Redesigning a nanobody against a DUF3892 domain

The nanobody covers a patch of short strands and neighbouring loops on a DUF3892 domain-containing protein from Bacillota, where nonpolar side chains lie among charged and polar ones. All structures and binding outcomes here are computed predictions, and none comes from an assay.

Target sequence: MKIVKVKKDNYGDIKQVMFDNGQVASVDKAIRMAAKSEINGVNVGRARNGRQTLRSNPDGQSKNNLMNLPTFE

Starting nanobody: QVKLQQSGGGLVQPGGSLRLSCAASESLSRDYLMGWYRQAPGNQRELVATISGDGTTYYADSVKGRFTISRDNAKNTVYLQMNNLEPGDTAVYYCNLLEFKPGIDVDEYWGQGTQVTVSS

Co-folded model of the target and the binder:
């Protein structure tokens, strides 16, 4: 599966993701899926506070970075 | 460039029904995602429903069981059947298309918007 849109909170943090089949998941579920290698182009990272995060794999194309994806509110 | 032409909408009483249409100006490959978003005054645009090229659907919780998204591939058209409308469904409804091209390229298109008003 591939992430195509995101929903962000007021601080710009990703809270939900939309996949290319239109299904929507929480960022926590997406992290669990990424840990199982079920999502193309992403991996699990860690924030400075130790919290797991969803991270884009390096692919050289900035438009595919999670932070550059369109939002779906 | 794909253009999205919306039709339908209007004024309806609570409990009523409307059908929205969104026609793409070009034939779509099987690798796309179409759907509707809505925006009420003072709110952010929110997802309503989507349908993928393989026919997979998604509905926001607020519309499940009341709204049905469908498509007619011969007409390059997606429909939103809205039943049991409530005043909270009042918004401008926007059609959206994501077209997935070879590689990792994604093009996004929006329709012009259609007003739906549910008066109580």
């Amino acid at each position: 599966m591939k992430i195509v849109k995101v929903k962000k909170d007021n601080y710009g943090d990703i809270k939900q993701v939309m996949f290319d089949n239109g299904q929507v998941a929480s960022v926590d579920k997406a992290i669990r899926m990424a840990a199982k290698s079920e999502i193309n182009g992403v991996n699990v990272g860690r924030a400075r506070n130790g919290r797991q995060t969803l991270r884009s794999n390096p692919d050289g194309q900035s438009k595919n970075n999670l932070m550059n994806l369109p939002t779906f509110e | 460039q794909v253009k999205l032409q919306q039709s339908g909408g209007g004024l309806v009483q609570p409990g009523g029904s409307l059908r929205l249409s969104c026609a793409a100006s070009e034939s779509l490959s099987r690798d796309y995602l179409m759907g509707w978003y809505r925006q009420a005054p003072g709110n952010q645009r929110e997802l309503v429903a989507t349908i993928s090229g393989d026919g997979t659907t998604y509905y926001a919780d607020s519309v499940k069981g009341r709204f049905t998204i469908s498509r007619d591939n011969a007409k390059n058209t997606v429909y939103l059947q809205m039943n049991n409308l409530e005043p909270g469904d009042t918004a401008v409804y926007y059609c959206n298309l994501l077209e997935f091209k070879p590689g990792i390229d994604v093009d996004e298109y929006w329709g012009q918007g259609t007003q739906v008003t549910v008066s109580s």

Residues are numbered sequentially along each chain, not by an antibody scheme. At the outset, the binder's CDR2 loop lies along target residues Asn21 to Val24, while binder Tyr37, Asn96 and Glu108 converge on target Lys5. Every substitution is in the binder, and each mutant is made from and compared with the incumbent, the best design so far.

1. The binder with Thr50Arg, Ser52Thr and Tyr58Ser is expected to bind less avidly than the incumbent. Of these CDR2 residues, Thr50 grazes target Gly22, Ser52 meets target Asn21, and Tyr58 covers target Gly22 to Val24. The mutant has no reliable pose, so contacts cannot apportion the loss.

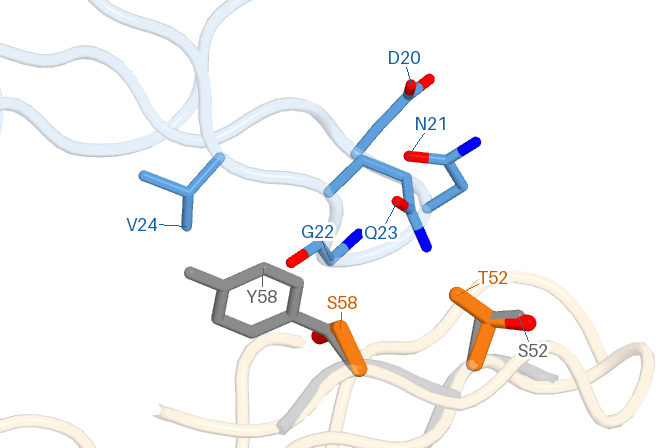
Tyr58Ser and Ser52Thr are laid onto the earlier pose near target Asn21 to Val24, with old side chains gray, new ones orange and target residues blue. Only one of the repeated predictions is pictured each time, with dashes for its possible hydrogen bonds; some don't hold up in repeat predictions, and the text doesn't count them.

2. Our model estimates that Leu33Lys, Tyr58Ser and Phe100Leu diminish binding. Leu33 in CDR1 rests on target Gly22, and Phe100 in CDR3 on target Val4 and Asp20. Adding a charge while removing two rings may spoil the packing, although the new contacts are uncertain.

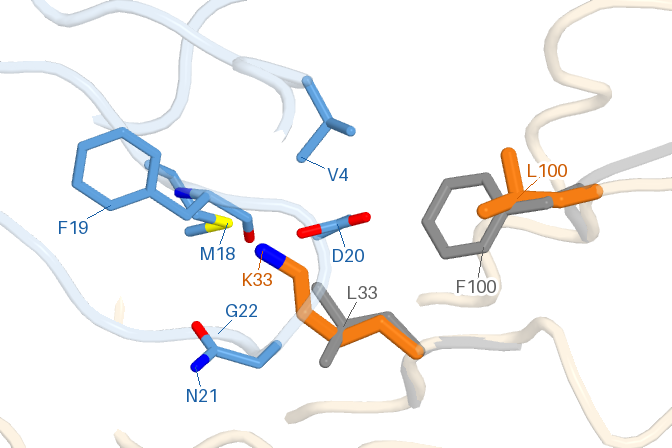
Leu33Lys and Phe100Leu are overlaid on the earlier pose near target Val4, Asp20 and Gly22.

3. Following Tyr58Met, Asn96Arg and Phe100Ile, the complex is predicted to be less stable. Asn96 in CDR3 hydrogen-bonds to target Lys5, which an arginine might repel. With three substitutions and no dependable pose, this remains conjecture.

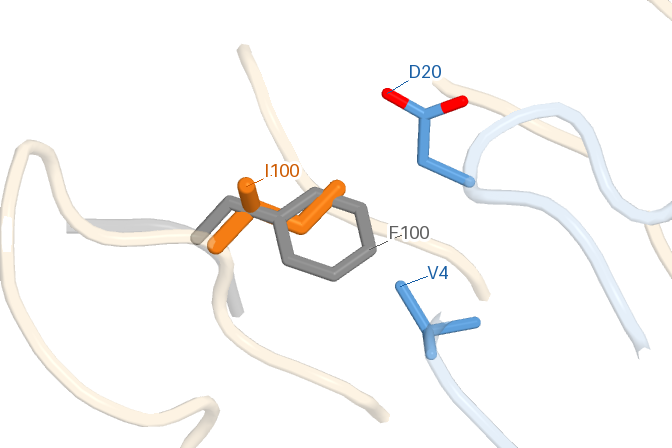
Phe100Ile is overlaid on the earlier pose beside target Val4 and Asp20.

4. The predicted outcome for Leu33Tyr, Ser52Lys and Phe100Ile, relative to the incumbent, is a loss. The first two put larger side chains where the binder meets target Gly22 and Asn21. Crowding is possible, but the mutant cannot be placed with confidence.

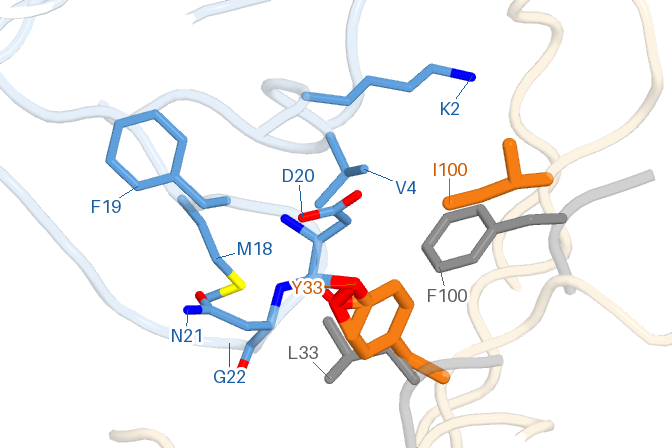
Leu33Tyr and Phe100Ile appear with target Val4, Met18, Asp20 and Gly22.

5. Should Leu33Ile and Glu108Tyr be made, recognition of the target is expected to deteriorate. Glu108 in CDR3 forms a salt bridge with target Lys5 that neutral tyrosine cannot reproduce. The new pose is uncertain, and altered branching against target Gly22 may also matter.

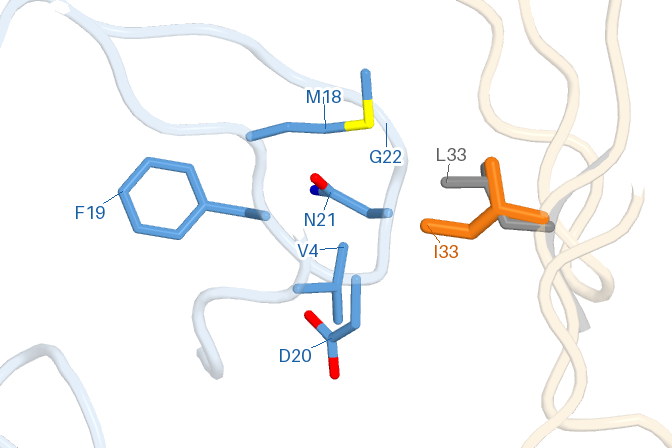
Leu33Ile is overlaid on the earlier pose near target Met18 and Gly22.

6. The modelled complex bearing Thr56Ser, Leu98Phe and Phe100Met is likely looser than the incumbent's. Thr56 in CDR2 touches target Asn21, while Leu98 and Phe100 in CDR3 share target Val4. No trustworthy pose shows what replaces these contacts. The starting design remains the incumbent.

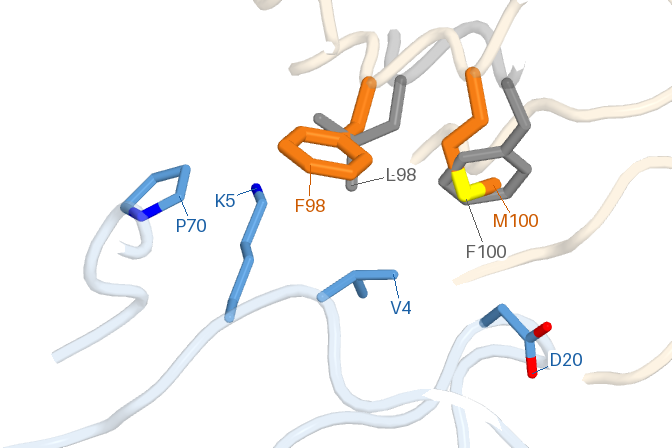
Leu98Phe and Phe100Met appear with target Val4, Lys5 and Asp20.

7. The binder with Ser52Asn and Tyr58Thr is expected to bind far more avidly than the incumbent. Asn52 still meets target Asn21, and the smaller Thr58 keeps target Gly22 and Gln23 but releases Val24. Elsewhere, binder Lys101 and Gly103 gain backbone hydrogen bonds to target Lys2, and binder Ile104 reaches target Gly41. The framework loses its packing on target Phe72, as does binder Thr56 on target Asn21. The CDR2 pair may let CDR3 settle more favorably, and both substitutions are carried forward.

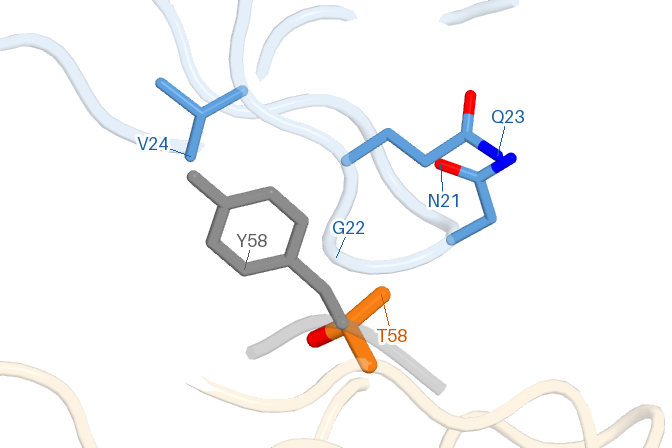
Tyr58Thr appears with target Gly22, Gln23 and Val24.

8. Our model estimates that Lys101Gly and Asp107Glu, both in CDR3, diminish binding. Gly101 preserves the backbone bond to target Lys2, and position 107 has no steady contact before or after. However, binder Ile104 leaves target Gly41 and Leu66, perhaps because glycine makes the loop more flexible.

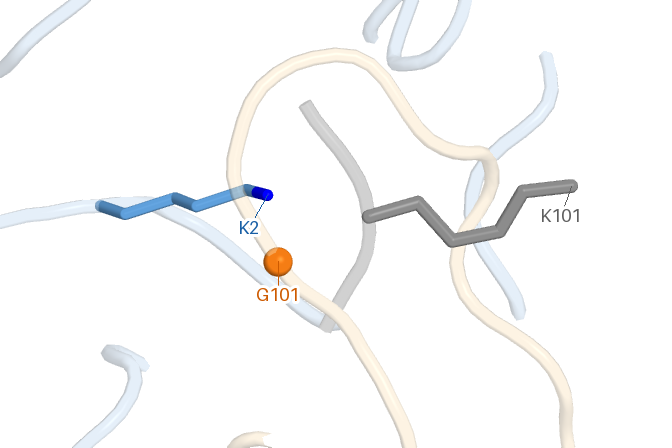
Lys101Gly appears with target Lys2.

9. Following Asn52Tyr and Pro102Ser, the complex is predicted to be far less stable. The binder adopts a different pose, in which Tyr52 trades target Asn21 for packing on target Lys2 and a hydrogen bond to Asp20. Binder position 102 loses its faint contact with target Asn64. The bulky ring, the loss of proline's rigidity in CDR3, or both may disfavor the earlier arrangement.

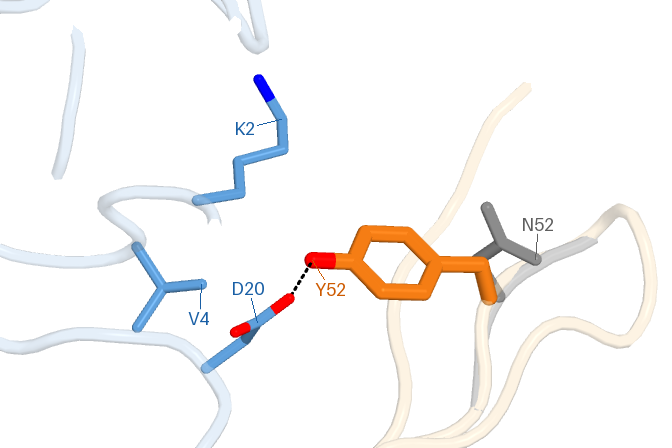
Asn52Tyr appears near target Lys2 and Asp20, with the old binder laid onto the new pose.

10. The predicted outcome for Leu98Val, Glu99Leu and Phe100Ile, relative to the incumbent, is a gain. Within CDR3, Val98 draws back from target Val4 and Lys5, position 99 still lacks a steady partner, and Ile100 adds target Lys2 to Val4 and Asp20. Binder Asn52 gains a hydrogen bond to the backbone of target Asp20. Binder Asp105 recovers its salt bridge with target Lys63, although binder Lys101 brings a like charge nearby. Smaller, branched side chains may allow closer seating. All three substitutions are carried forward.

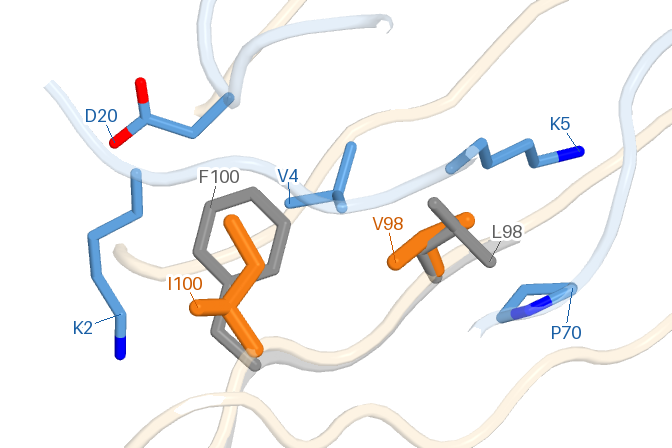
Phe100Ile and Leu98Val appear with target Lys2, Val4, Lys5 and Asp20.

11. Should Leu33His, Gly103Trp and Asp105Trp be made, recognition is expected to deteriorate sharply. In the incumbent, Leu33 lies against target Met18 and Gly22, Gly103 bonds to target Lys2, and Asp105 pairs with target Lys63. The tryptophans remove that charge pair and may crowd CDR3, but no reliable pose emerges.

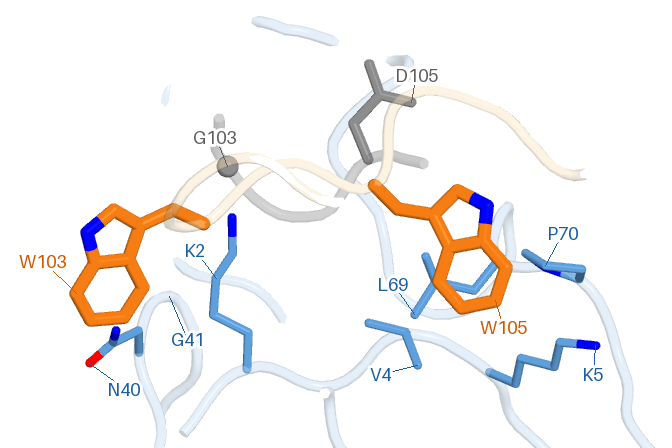
Asp105Trp and Gly103Trp are overlaid on the earlier pose near target Lys2, Gly41 and Leu69.

12. The modelled complex bearing Asn52Ser and Ile104His is likely looser than the incumbent's. His104 in CDR3 retains packing on target Gly41, Asn64, Leu66 and Leu69 and adds a hydrogen bond to the Gly41 backbone. The shorter Ser52 loses the bond to target Asp20, and the salt bridge to target Lys63 disappears. These losses plausibly outweigh the new bond.

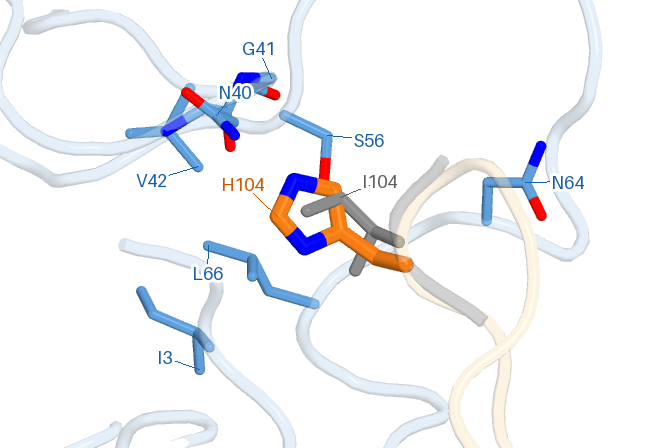
Ile104His appears with target Gly41, Asn64 and Leu66.

13. The binder with Ile104His and Asp105His is expected to bind less avidly than the incumbent. His104 bonds to the backbone of target Asn40 but gives up target Asn64 and Leu69. His105 leaves target Lys63, and binder Gly103 loses its bond to target Lys2. Again, a new hydrogen bond seems insufficient compensation.

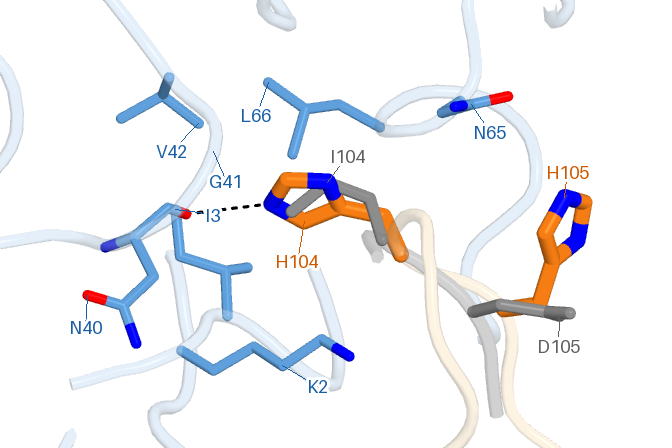
Ile104His and Asp105His appear with target Asn40, Gly41 and Leu66.

14. Our model estimates that Ile104Ser and Val106Asn greatly diminish binding. Ser104 merely brushes target Asn64, while position 106 exchanges packing on target Val4, Leu69 and Pro70 for a hydrogen bond to Lys2. These polar CDR3 side chains probably leave the target's nonpolar patch poorly covered.

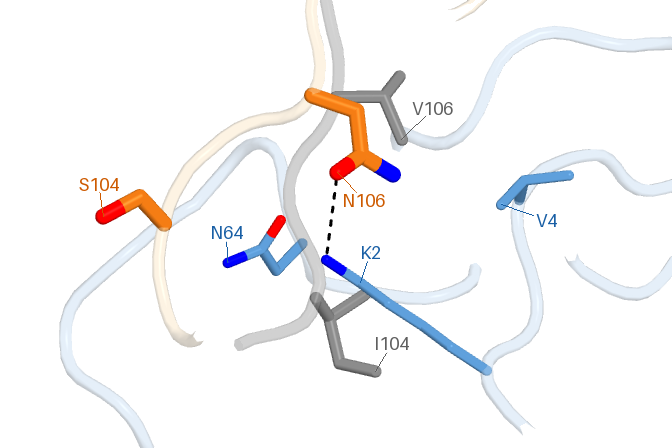
Ile104Ser and Val106Asn appear near target Lys2, Val4 and Asn64, with the old binder laid onto the new pose.

15. Following Thr58Gln, Ile104Glu and Asp105Val, the complex is predicted to be far less stable. Gln58 keeps threonine's partners, but the pose shifts, and Glu104 abandons the nonpolar patch to pair with target Lys2. Val105 still touches target Lys63, whose salt bridge passes to binder Asp107. The new charge pairs apparently cannot replace the lost packing.

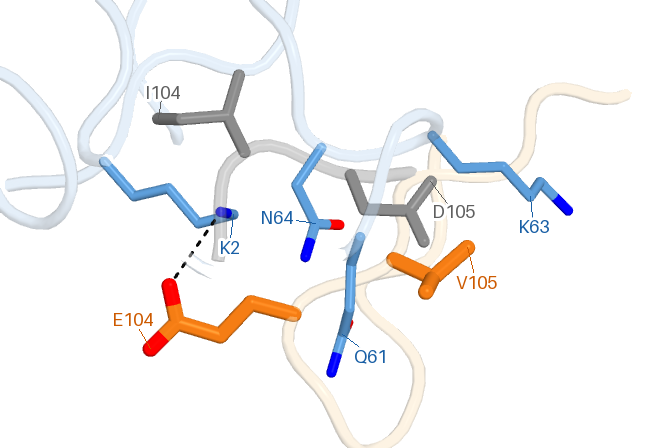
Ile104Glu and Asp105Val appear near target Lys2 and Lys63, with the old binder laid onto the new pose.

16. The predicted outcome for Tyr32Lys and Thr50Arg, relative to the incumbent, is a large loss. Tyr32 in CDR1 only skims target Asp20, as Thr50 in CDR2 does target Asn21 and Gly22. Long cationic side chains may fit poorly here, but these faint contacts and an uncertain new pose leave the result unexplained.

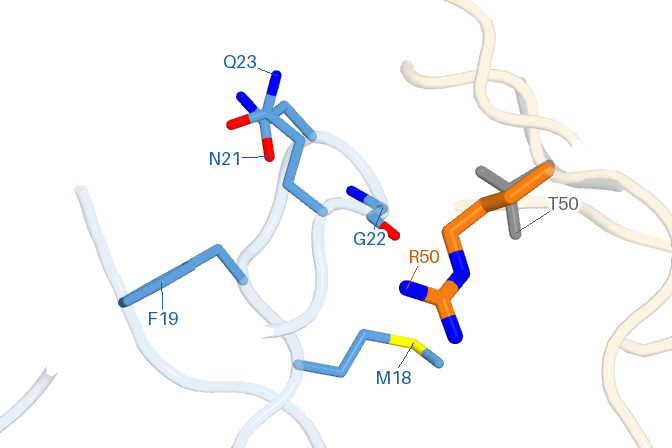
Thr50Arg is overlaid on the earlier pose near target Asn21 and Gly22.

The best design is mutant 10, which carries Ser52Asn, Tyr58Thr, Leu98Val, Glu99Leu and Phe100Ile. Its interface is confidently modelled, and it is predicted to bind far better than the starting nanobody.

Final sequence: QVKLQQSGGGLVQPGGSLRLSCAASESLSRDYLMGWYRQAPGNQRELVATINGDGTTTYADSVKGRFTISRDNAKNTVYLQMNNLEPGDTAVYYCNLVLIKPGIDVDEYWGQGTQVTVSS

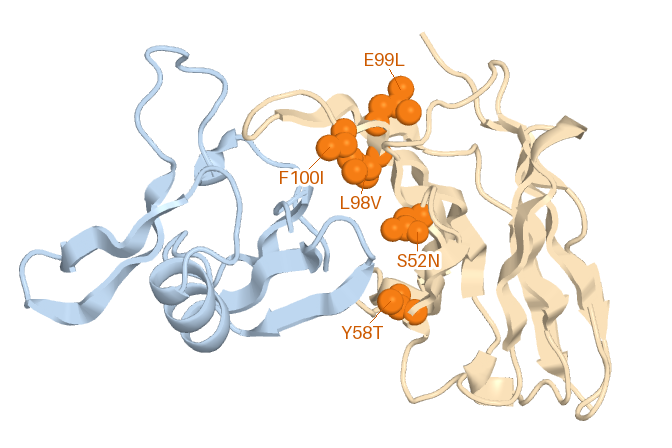
The final complex shows the target in pale blue and the binder in pale orange, with side chains that differ from the start as orange spheres.

The predictions favor aliphatic side chains in CDR3: Ile100 against target Val4, Ile104 against target Leu66 and Leu69, and Val106 against target Val4, Leu69 and Pro70. Along target Met18 to Gln23, they favor binder Leu33 together with a hydrogen-bonding Asn52 and a compact Thr58. The target's lysines take polar partners: Lys5 meets binder Tyr37, Asn96 and Glu108, Lys63 meets binder Asp105, and Lys2 meets the binder backbone at 101 and 103.

The predictions disfavor mutants with polar replacements at binder positions 104 and 106, bulky residues at 50, 52 or 103, or no acid at 105 or 108. Since every mutant combines substitutions, these preferences are inferred from groups, and none is established for a single residue.